# A nanobody on the helices of a hemerythrin-like protein

The surface covered by this nanobody was helical, with hydrophobic side chains lying among lysines and acidic residues. It belonged to a hemerythrin-like domain-containing protein from the Bacteroidota/Chlorobiota group.

Target sequence: MKHFNWKKIYDTGIVEIDKQHRHLFEIANAFYDELFSETSVPDNKKIFKILENLKDFSEFHCKYEKKIYPSEIVQQFFNIENMLVERIEELKDLYKSNNIIVLYGFAEFLRKWLLKHILILNAKDFKELLKKETFSLSCN

Starting nanobody: QVQLVESGGGLVRTGGSLRLSCAASGSVFTFNPVKWYRQAPGLQREWIATISFSGSTSYASSVEGRFTGSRENEETVYLYLNNLEPEDTAVYYCEVWVVRSARDYWGQGTQVTVSS

Structure prediction before any mutation:
Amino acid sequence: MKHFNWKKIYDTGIVEIDKQHRHLFEIANAFYDELFSETSVPDNKKIFKILENLKDFSEFHCKYEKKIYPSEIVQQFFNIENMLVERIEELKDLYKSNNIIVLYGFAEFLRKWLLKHILILNAKDFKELLKKETFSLSCN
Amino acid sequence: QVQLVESGGGLVRTGGSLRLSCAASGSVFTFNPVKWYRQAPGLQREWIATISFSGSTSYASSVEGRFTGSRENEETVYLYLNNLEPEDTAVYYCEVWVVRSARDYWGQGTQVTVSS
């Protein structure tokens, strides 16, 4: 699998959200670099450290997004985030036996999860709802 | 290049308190957990605290209730050492696992000496 490269189309326009999304890409790229290294087998200690970082940051990121976005639509869009944390915990248990096949499955899941997450937040309908909420607050 | 510098160590009496600092160049503490370790003479390095990027903390049982970690900003974290005992005498280190480089970075350490 190839690295995530940040693209301008991924920008939400909210500086802190864009910062956190860039960091999710950094964690994912660290995972891909370790899993798909051409020169060495994956280092179990590094893999577990990367997964622990991904879990902790995803939980933080989810909490931050719940504070920023309107609650009535957040539930629909962010149920997917709970799936990532649960999948990471499952993976950590399964990988204790050094079964690298579970790591490849997770790599595919993580790529799809990250792209879906960013595409949802950048969808026109979602951005229109955010502008409507922000404009209403600012005009008062 | 990541550089970590601990400070705030010194000589203190039993029951005393100290505040240790870990300063980093750049914003390396942003979104990366910071850990505190200590090493007493002749012993192996011991984990004592983790300060997550969100400010959540966890502690080794030997220091829980006496030590408190906090994040000051993107460049500085603290470890407050309270009710110090002679067995707390050690060199204290901060460590960060920088996810982008997938590497540990360590400071040089700061000496804490607790007298009877």
């Amino acid at each position: 699998m190839k690295h995530f490269n940040w693209k301008k189309i991924y920008d939400t326009g909210i500086v802190e959200i864009d910062k956190q999304h860039r960091h999710l890409f950094e964690i994912a790229n660290a995972f891909y670099d370790e899993l798909f290294s051409e020169t060495s087998v994956p280092d179990n200690k590094k893999i577990f450290k990367i997964l622990e970082n991904l879990k902790d940051f995803s939980e933080f990121h989810c909490k931050y997004e719940k504070k920023i976005y309107p609650s009535e639509i957040v539930q629909q869009f962010f149920n997917i985030e709970n799936m990532l944390v649960e999948r990471i915990e499952e993976l950590k248990d399964l990988y204790k036996s050094n079964n690298i096949i579970v790591l490849y499955g997770f790599a595919e899941f993580l790529r799809k999860w990250l792209l879906k997450h960013i595409l949802i937040l950048n969808a026109k309908d979602f951005k229109e709802l955010l502008k409507k909420e922000t404009f209403s607050l600012s005009c008062n | 290049q990541v550089q970590l510098v601990e400070s705030g160590g010194g000589l203190v009496r039993t029951g005393g308190s100290l505040r240790l600092s870990c300063a980093a160049s750049g914003s390396v503490f942003t979104f990366n957990p910071v850990k505190w370790y200590r090493q007493a003479p002749g012993l192996q390095r011991e984990w004592i605290a983790t300060i997550s990027f969100s400010g959540s903390t966890s502690y080794a049982s030997s220091v829980e209730g006496r030590f408190t970690g906090s994040r000051e900003n993107e460049e500085t974290v603290y470890l407050y050492l309270n009710n110090l005992e002679p067995e707390d005498t050690a060199v204290y280190y901060c460590e960060v696992w920088v996810v982008r480089s997938a590497r540990d970075y360590w400071g040089q350490g700061t000496q804490v000496t607790v007298s009877s």

All structures and binding effects described here came from prediction, not from experiment. Numbering runs sequentially along each chain, without an antibody scheme. Each step made replacements in the baseline, the best nanobody so far, and was compared with it.

## The edge of CDR1 and the base of CDR3

Step 1 was Thr30→Glu, which on this prediction would make binding stronger. The threonine had no steady contact, whereas the glutamate formed a salt bridge with target Lys19. Elsewhere, binder Lys35 paired with target Glu52, and CDR2 traded some packing for hydrogen bonds to target Asp56. The new charge pair probably helped, perhaps along with these shifts. Glu30 entered the baseline.

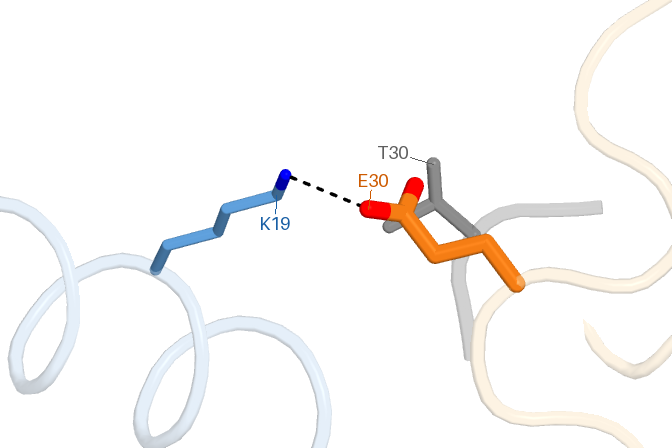
Thr30→Glu beside target Lys19, with the old side chain gray, the new one orange and target residues blue. Only one of the repeated predictions is pictured each time, with dashes for its possible hydrogen bonds; only those that persist from model to model count as bonds in the text.

In step 2, Trp97→Glu was likely to make binding far poorer. The tryptophan had rested against target Lys49 and Ile50, and without it the nanobody could not be placed reliably. A nearby lysine might seem to invite an acid, but its hydrocarbon stem and the isoleucine apparently needed a nonpolar partner. Trp97 stayed.

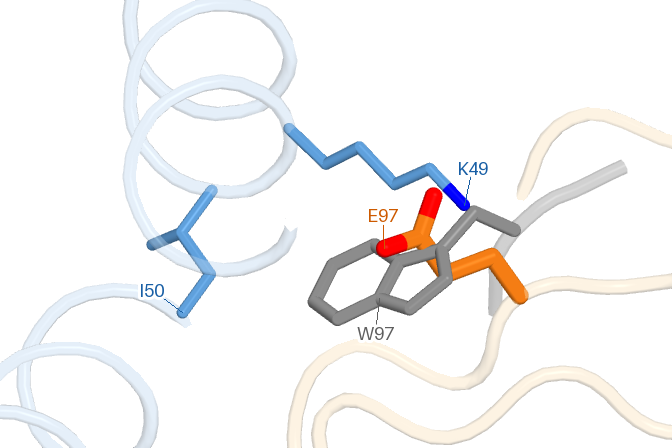
Trp97→Glu with target Lys49 and Ile50.

## Across the three loops

Step 3 combined Ser54→Arg and Val99→Thr, a pair I would call a predicted loser for binding. Arg54 reached target Glu16 and still touched Phe60, but lost the serine's hydrogen bonds to target Asp56 and Lys63. Thr99 kept the valine's packing on target Glu26 and Ile27, added His23 and hydrogen-bonded to Asn53. Binder Glu30 also came close to the like charge of target Glu16. The cost could not be assigned to either replacement, and both were dropped.

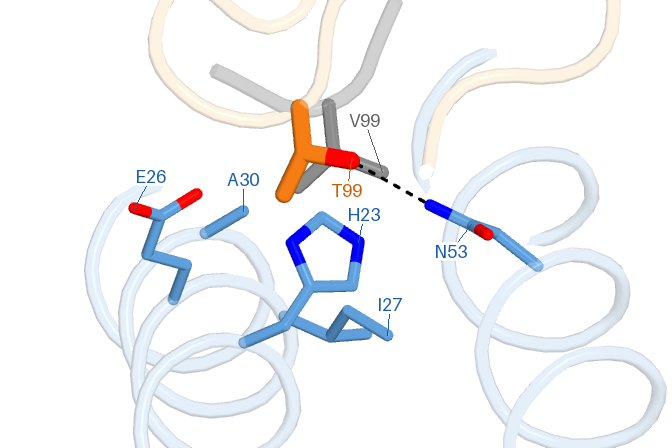
Val99→Thr among target His23, Glu26, Ile27, Ala30 and Asn53.

Step 4, Asn32→Lys, left the modelled complex about as stable as before. The asparagine's hydrogen bond to target Asn53 gave way to glancing contact with Asn53 and Asp56. Binder Ser54 lost its bonds to target Asp56, while binder Trp97 gained packing on target Asn53. These hydrogen bonds therefore seemed dispensable or easily offset. The baseline was unchanged.

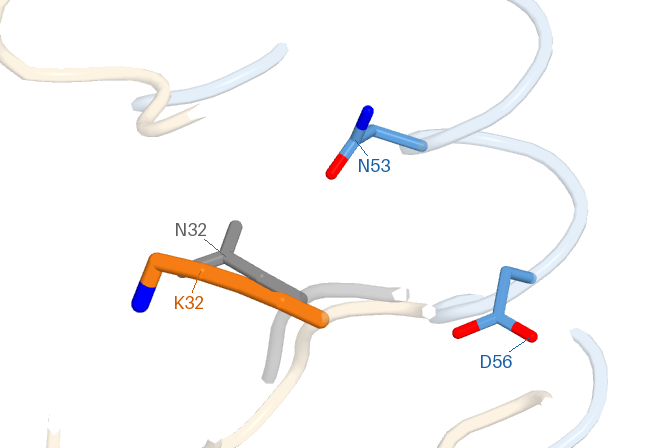
Asn32→Lys near target Asn53 and Asp56.

In step 5, the sequence containing Asp104→Asn was predicted to bind more loosely. The aspartate had formed a salt bridge with target Lys49, which the neutral amide only grazed. The bridge from binder Lys35 to target Glu52 also disappeared. Since the two side chains are nearly the same size, charge was the likely difference, and Asp104 was retained.

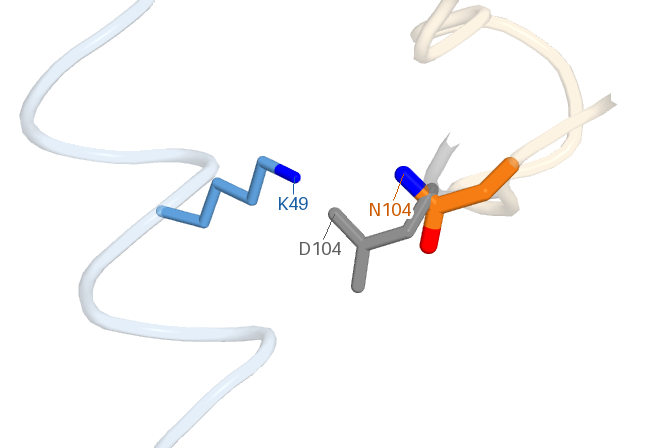
Asp104→Asn beside target Lys49.

Step 6 paired Phe31→Lys with Asp104→Glu, and the computed binding outlook was strongly negative. No dependable arrangement of the complex emerged. Phe31 had filled a patch formed by target Lys19, Gln20, His23, Phe57 and Phe60, a plausibly poor home for a positive charge. However, the longer acid at 104 might also have disturbed the bridge to target Lys49. Neither was kept.

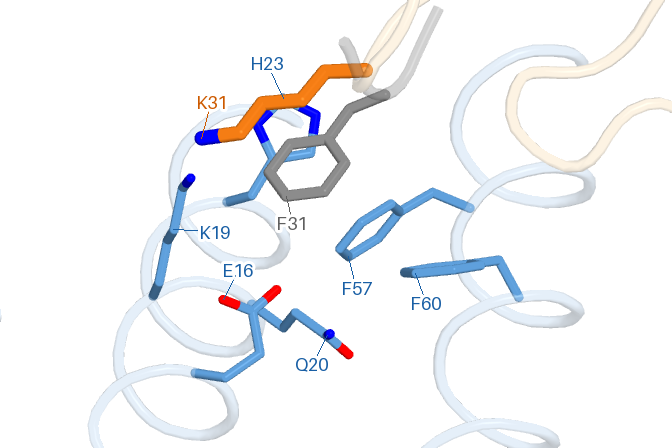
Phe31→Lys, laid onto the earlier design's pose, with target Lys19, Gln20, His23, Phe57 and Phe60.

## The aromatic contacts and their neighbors

Step 7 made Phe53→Tyr and Trp97→Phe, which together would strengthen binding on this prediction. Tyr53 preserved the backbone hydrogen bond to target Asp56 and the packing on Phe60. Phe97 lay against target Lys49 and Ile50, as the tryptophan had. The unchanged contacts explained neither the gain nor which replacement supplied it. Both joined Glu30 in the baseline.

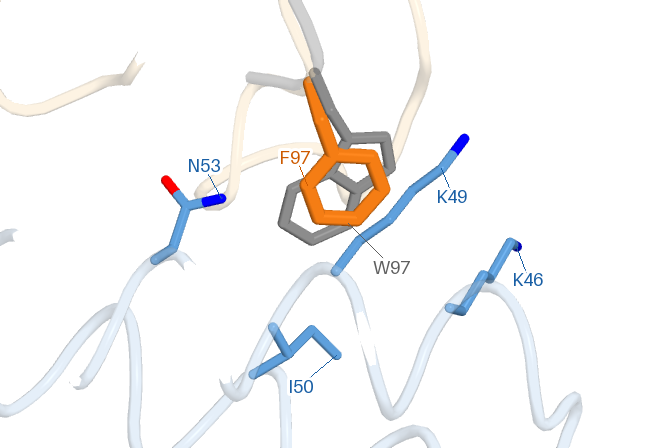
Trp97→Phe with target Lys46, Lys49, Ile50 and Asn53.

With Ser54→Glu and Ala102→Leu in step 8, binding was expected to be poorer. Glu54 formed a salt bridge with target Lys63, and Leu102 packed on target Ile50, where the alanine had only brushed Lys46. But the serine's hydrogen bonds and its packing on target Glu59 were lost. An acid may have been unwelcome near target Asp56 and Glu59, though the leucine's effect was not separated. Both were discarded.

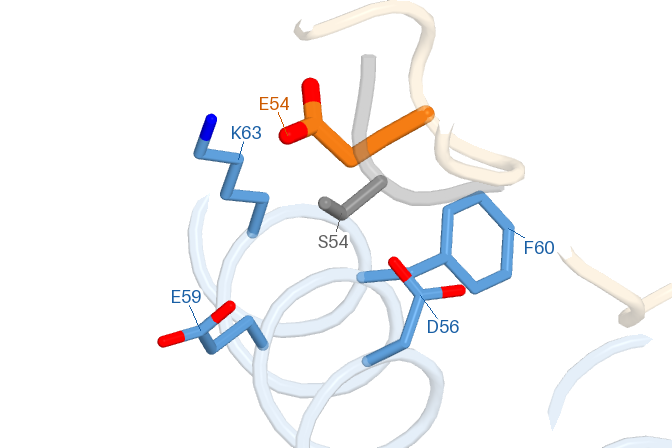
Ser54→Glu among target Asp56, Glu59, Phe60 and Lys63.

Step 9 was Phe31→Tyr, which I would call neutral for predicted binding. The ring kept all the phenylalanine's partners and added a hydrogen bond to target Glu16, while binder Glu95 gained a bridge to target Lys49. Such polar contacts must compete with water, which may explain why they brought no clear benefit. Phe31 remained.

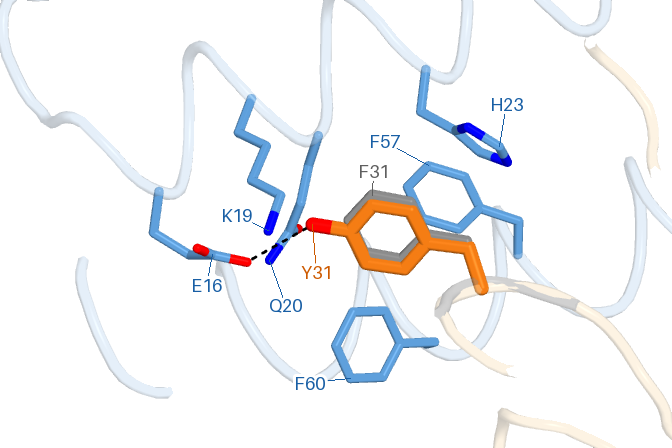
Phe31→Tyr with target Glu16, Lys19, Gln20, His23, Phe57 and Phe60.

Step 10, Phe97→Asn with Arg100→Gln, severely destabilized the modelled complex. It removed both the ring lying on target Lys49 and Ile50 and the charge paired with target Glu26, and the nanobody found no convincing position. Losing the ring may have been enough, given step 2, so the arginine's worth stayed uncertain. The baseline stood.

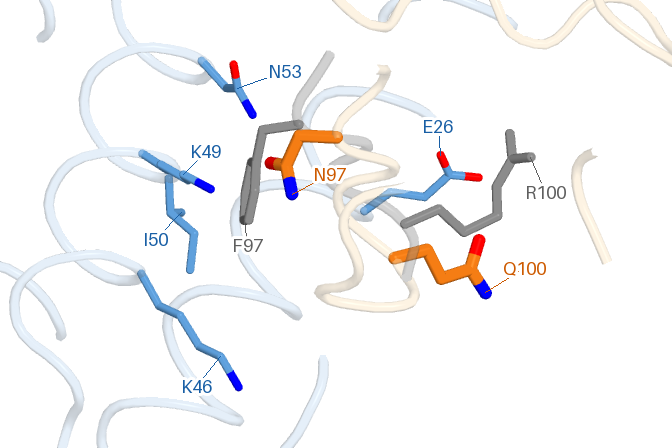
Phe97→Asn and Arg100→Gln with target Glu26, Lys46, Lys49, Ile50 and Asn53.

In step 11, the sequence carrying Glu30→Tyr and Phe31→Asn was predicted to bind less tightly. Tyr30 gave up the salt bridge to target Lys19, instead packing on it and hydrogen-bonding to target Glu16. Asn31 contacted only target His23, abandoning the rest of the patch, including Phe57 and Phe60. A ring one position along apparently could not make up for the combined losses, and the pair was dropped.

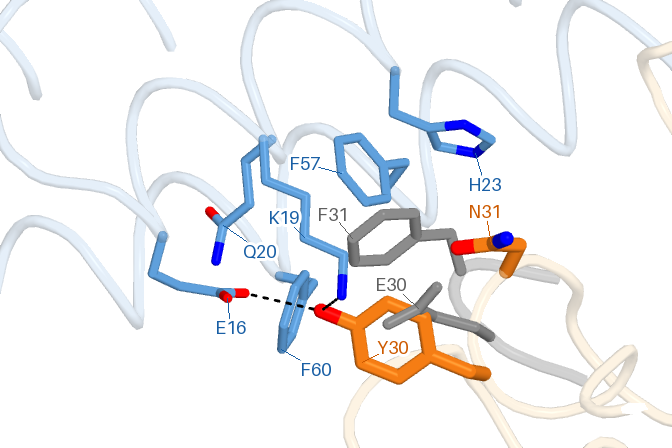
Glu30→Tyr and Phe31→Asn with target Glu16, Lys19, Gln20, His23, Phe57 and Phe60.

For step 12, Ser54→Asn, the computed outlook for binding was negative. Of the serine's contacts with target Asp56, Glu59, Phe60 and Lys63, only Phe60 survived. Binder Tyr53 rearranged its hydrogen bonds, and binder Lys35 lost target Glu52. This isolated replacement, consistent with the arginine and glutamate variants, suggested that position 54 suited a small side chain. Ser54 stayed.

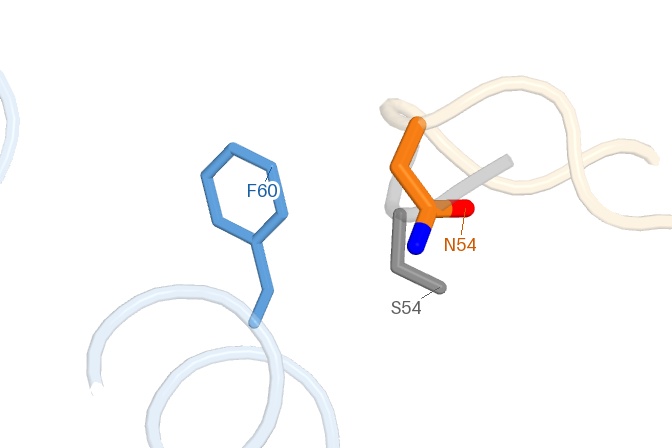
Ser54→Asn beside target Phe60, with the old binder laid onto the new pose.

Step 13 introduced Phe31→Leu and Phe97→Pro, which on this prediction would make binding much weaker. With the rings gone from both the target's Phe57/Phe60 patch and its Lys49/Ile50 patch, the placement became unreliable. Leucine is hydrophobic but lacks a flat face, and proline can distort a backbone, so either could have been responsible. Neither was carried forward.

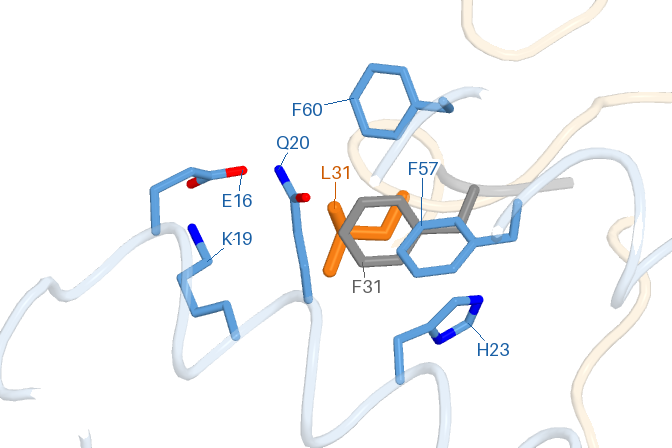
Phe31→Leu with target Glu16, Lys19, Gln20, His23, Phe57 and Phe60.

## CDR1 and the target's polar center

With Asn32→Asp and Asp104→Tyr in step 14, binding was likely to be far poorer. The model gave no trustworthy docking. Asn32 had only skimmed target Asn53, but an acid there might have been repelled by target Asp56, and tyrosine could not preserve the salt bridge to target Lys49. Their shares of the damage were unknown, and both were set aside.

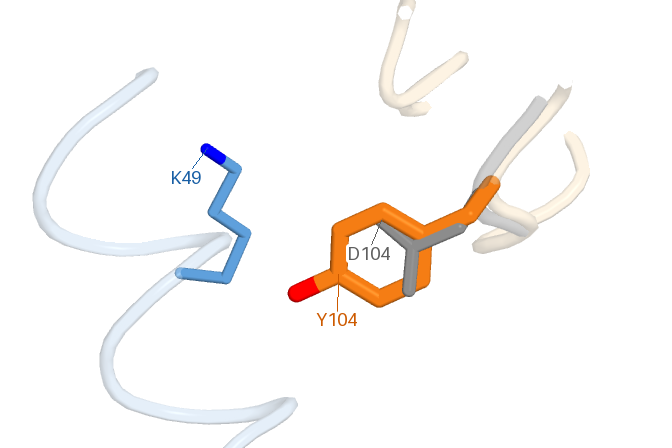
Asp104→Tyr beside target Lys49.

Step 15 was Phe31→His, and I would call it a heavy loser for predicted binding. The histidine touched only target His23, losing Lys19, Gln20, Phe57 and Phe60. Since tyrosine had been tolerated, this patch seemed to need a larger, more hydrophobic ring than imidazole. Phe31 was kept.

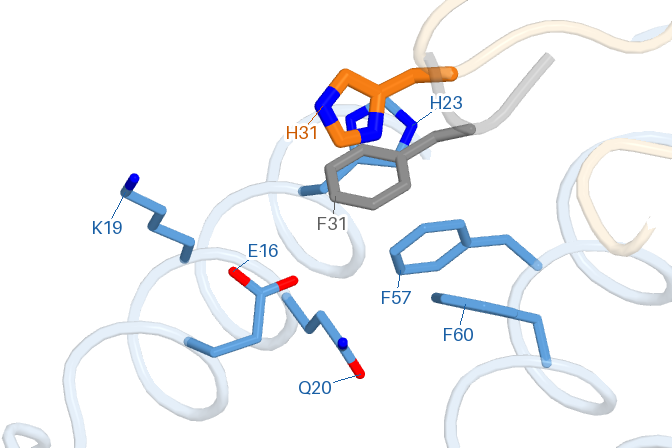
Phe31→His with target Glu16, Lys19, Gln20, His23, Phe57 and Phe60.

Step 16, Pro33→Tyr with Ser52→Ala, destabilized the predicted complex. The proline had packed on target Asn53 and Asp56, whereas the tyrosine lay against Asn53 and Glu52 and hydrogen-bonded to the latter. Ala52 packed on target Asp56, which the serine had scarcely reached. These contacts did not account for the decline, although proline's rigidity may have helped shape the loop. The baseline did not change.

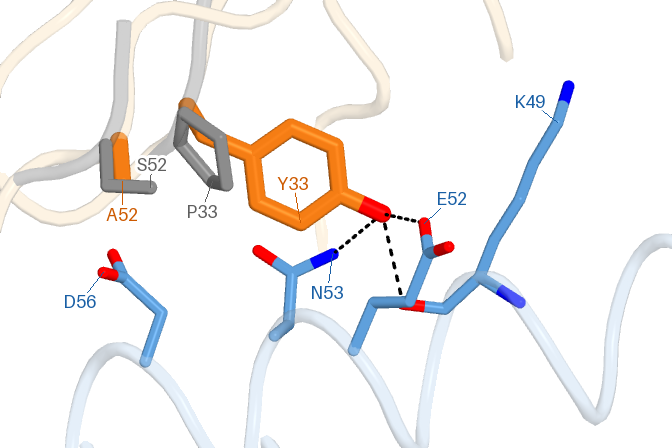
Pro33→Tyr and Ser52→Ala with target Lys49, Glu52, Asn53 and Asp56.

In step 17, the sequence containing Asn32→Arg was predicted to bind more tightly. The asparagine had grazed target Asn53, and the arginine made similarly light contact with His23, Asn53 and Asp56. Binder Val99 also gained packing on target Glu26. The contacts offered little explanation, and charge alone seemed insufficient, since lysine had made no difference in an earlier baseline. Arg32 was adopted.

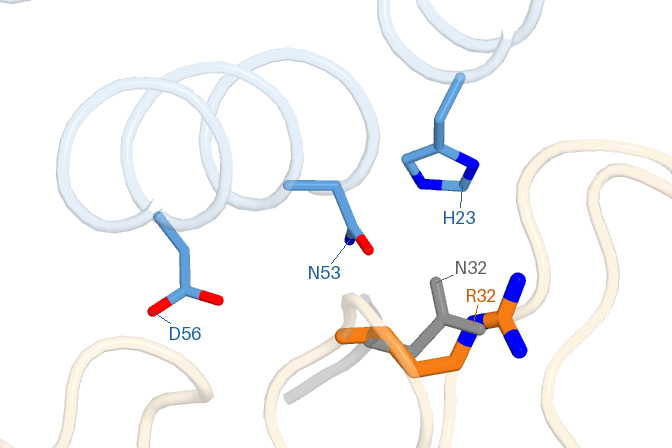
Asn32→Arg near target His23, Asn53 and Asp56.

## What the surface asked of a binder

The best design carried Thr30→Glu, Asn32→Arg, Phe53→Tyr and Trp97→Phe. It was predicted to bind far better than the start, with a confidently modelled interface.

Final nanobody: QVQLVESGGGLVRTGGSLRLSCAASGSVFEFRPVKWYRQAPGLQREWIATISYSGSTSYASSVEGRFTGSRENEETVYLYLNNLEPEDTAVYYCEVFVVRSARDYWGQGTQVTVSS

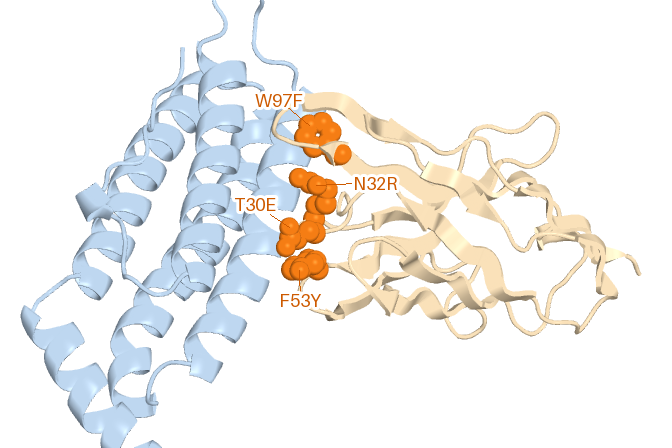
The whole final complex, with the target pale blue, the binder pale orange and the side chains that differ from the start as orange spheres.

The predictions favored two aromatic anchors on the binder: phenylalanine or tyrosine at 31, against target His23, Phe57 and Phe60, and phenylalanine or tryptophan at 97, against target Lys49 and Ile50. Around them, they favored acids at binder positions 30 and 104, paired with target Lys19 and Lys49, a small serine at 54 and arginine at 32. Binder Tyr53 on target Phe60, Pro33 on Asp56, Lys35 on Glu52, and Val99 and Arg100 on Glu26 completed the interface, though none was tested alone.

The predictions argued against histidine at 31, an acid at 97, a larger side chain at 54 and removal of the charge at 104. Above all, they favored preserving the aromatic packing, since an added hydrogen bond or salt bridge often brought no overall gain.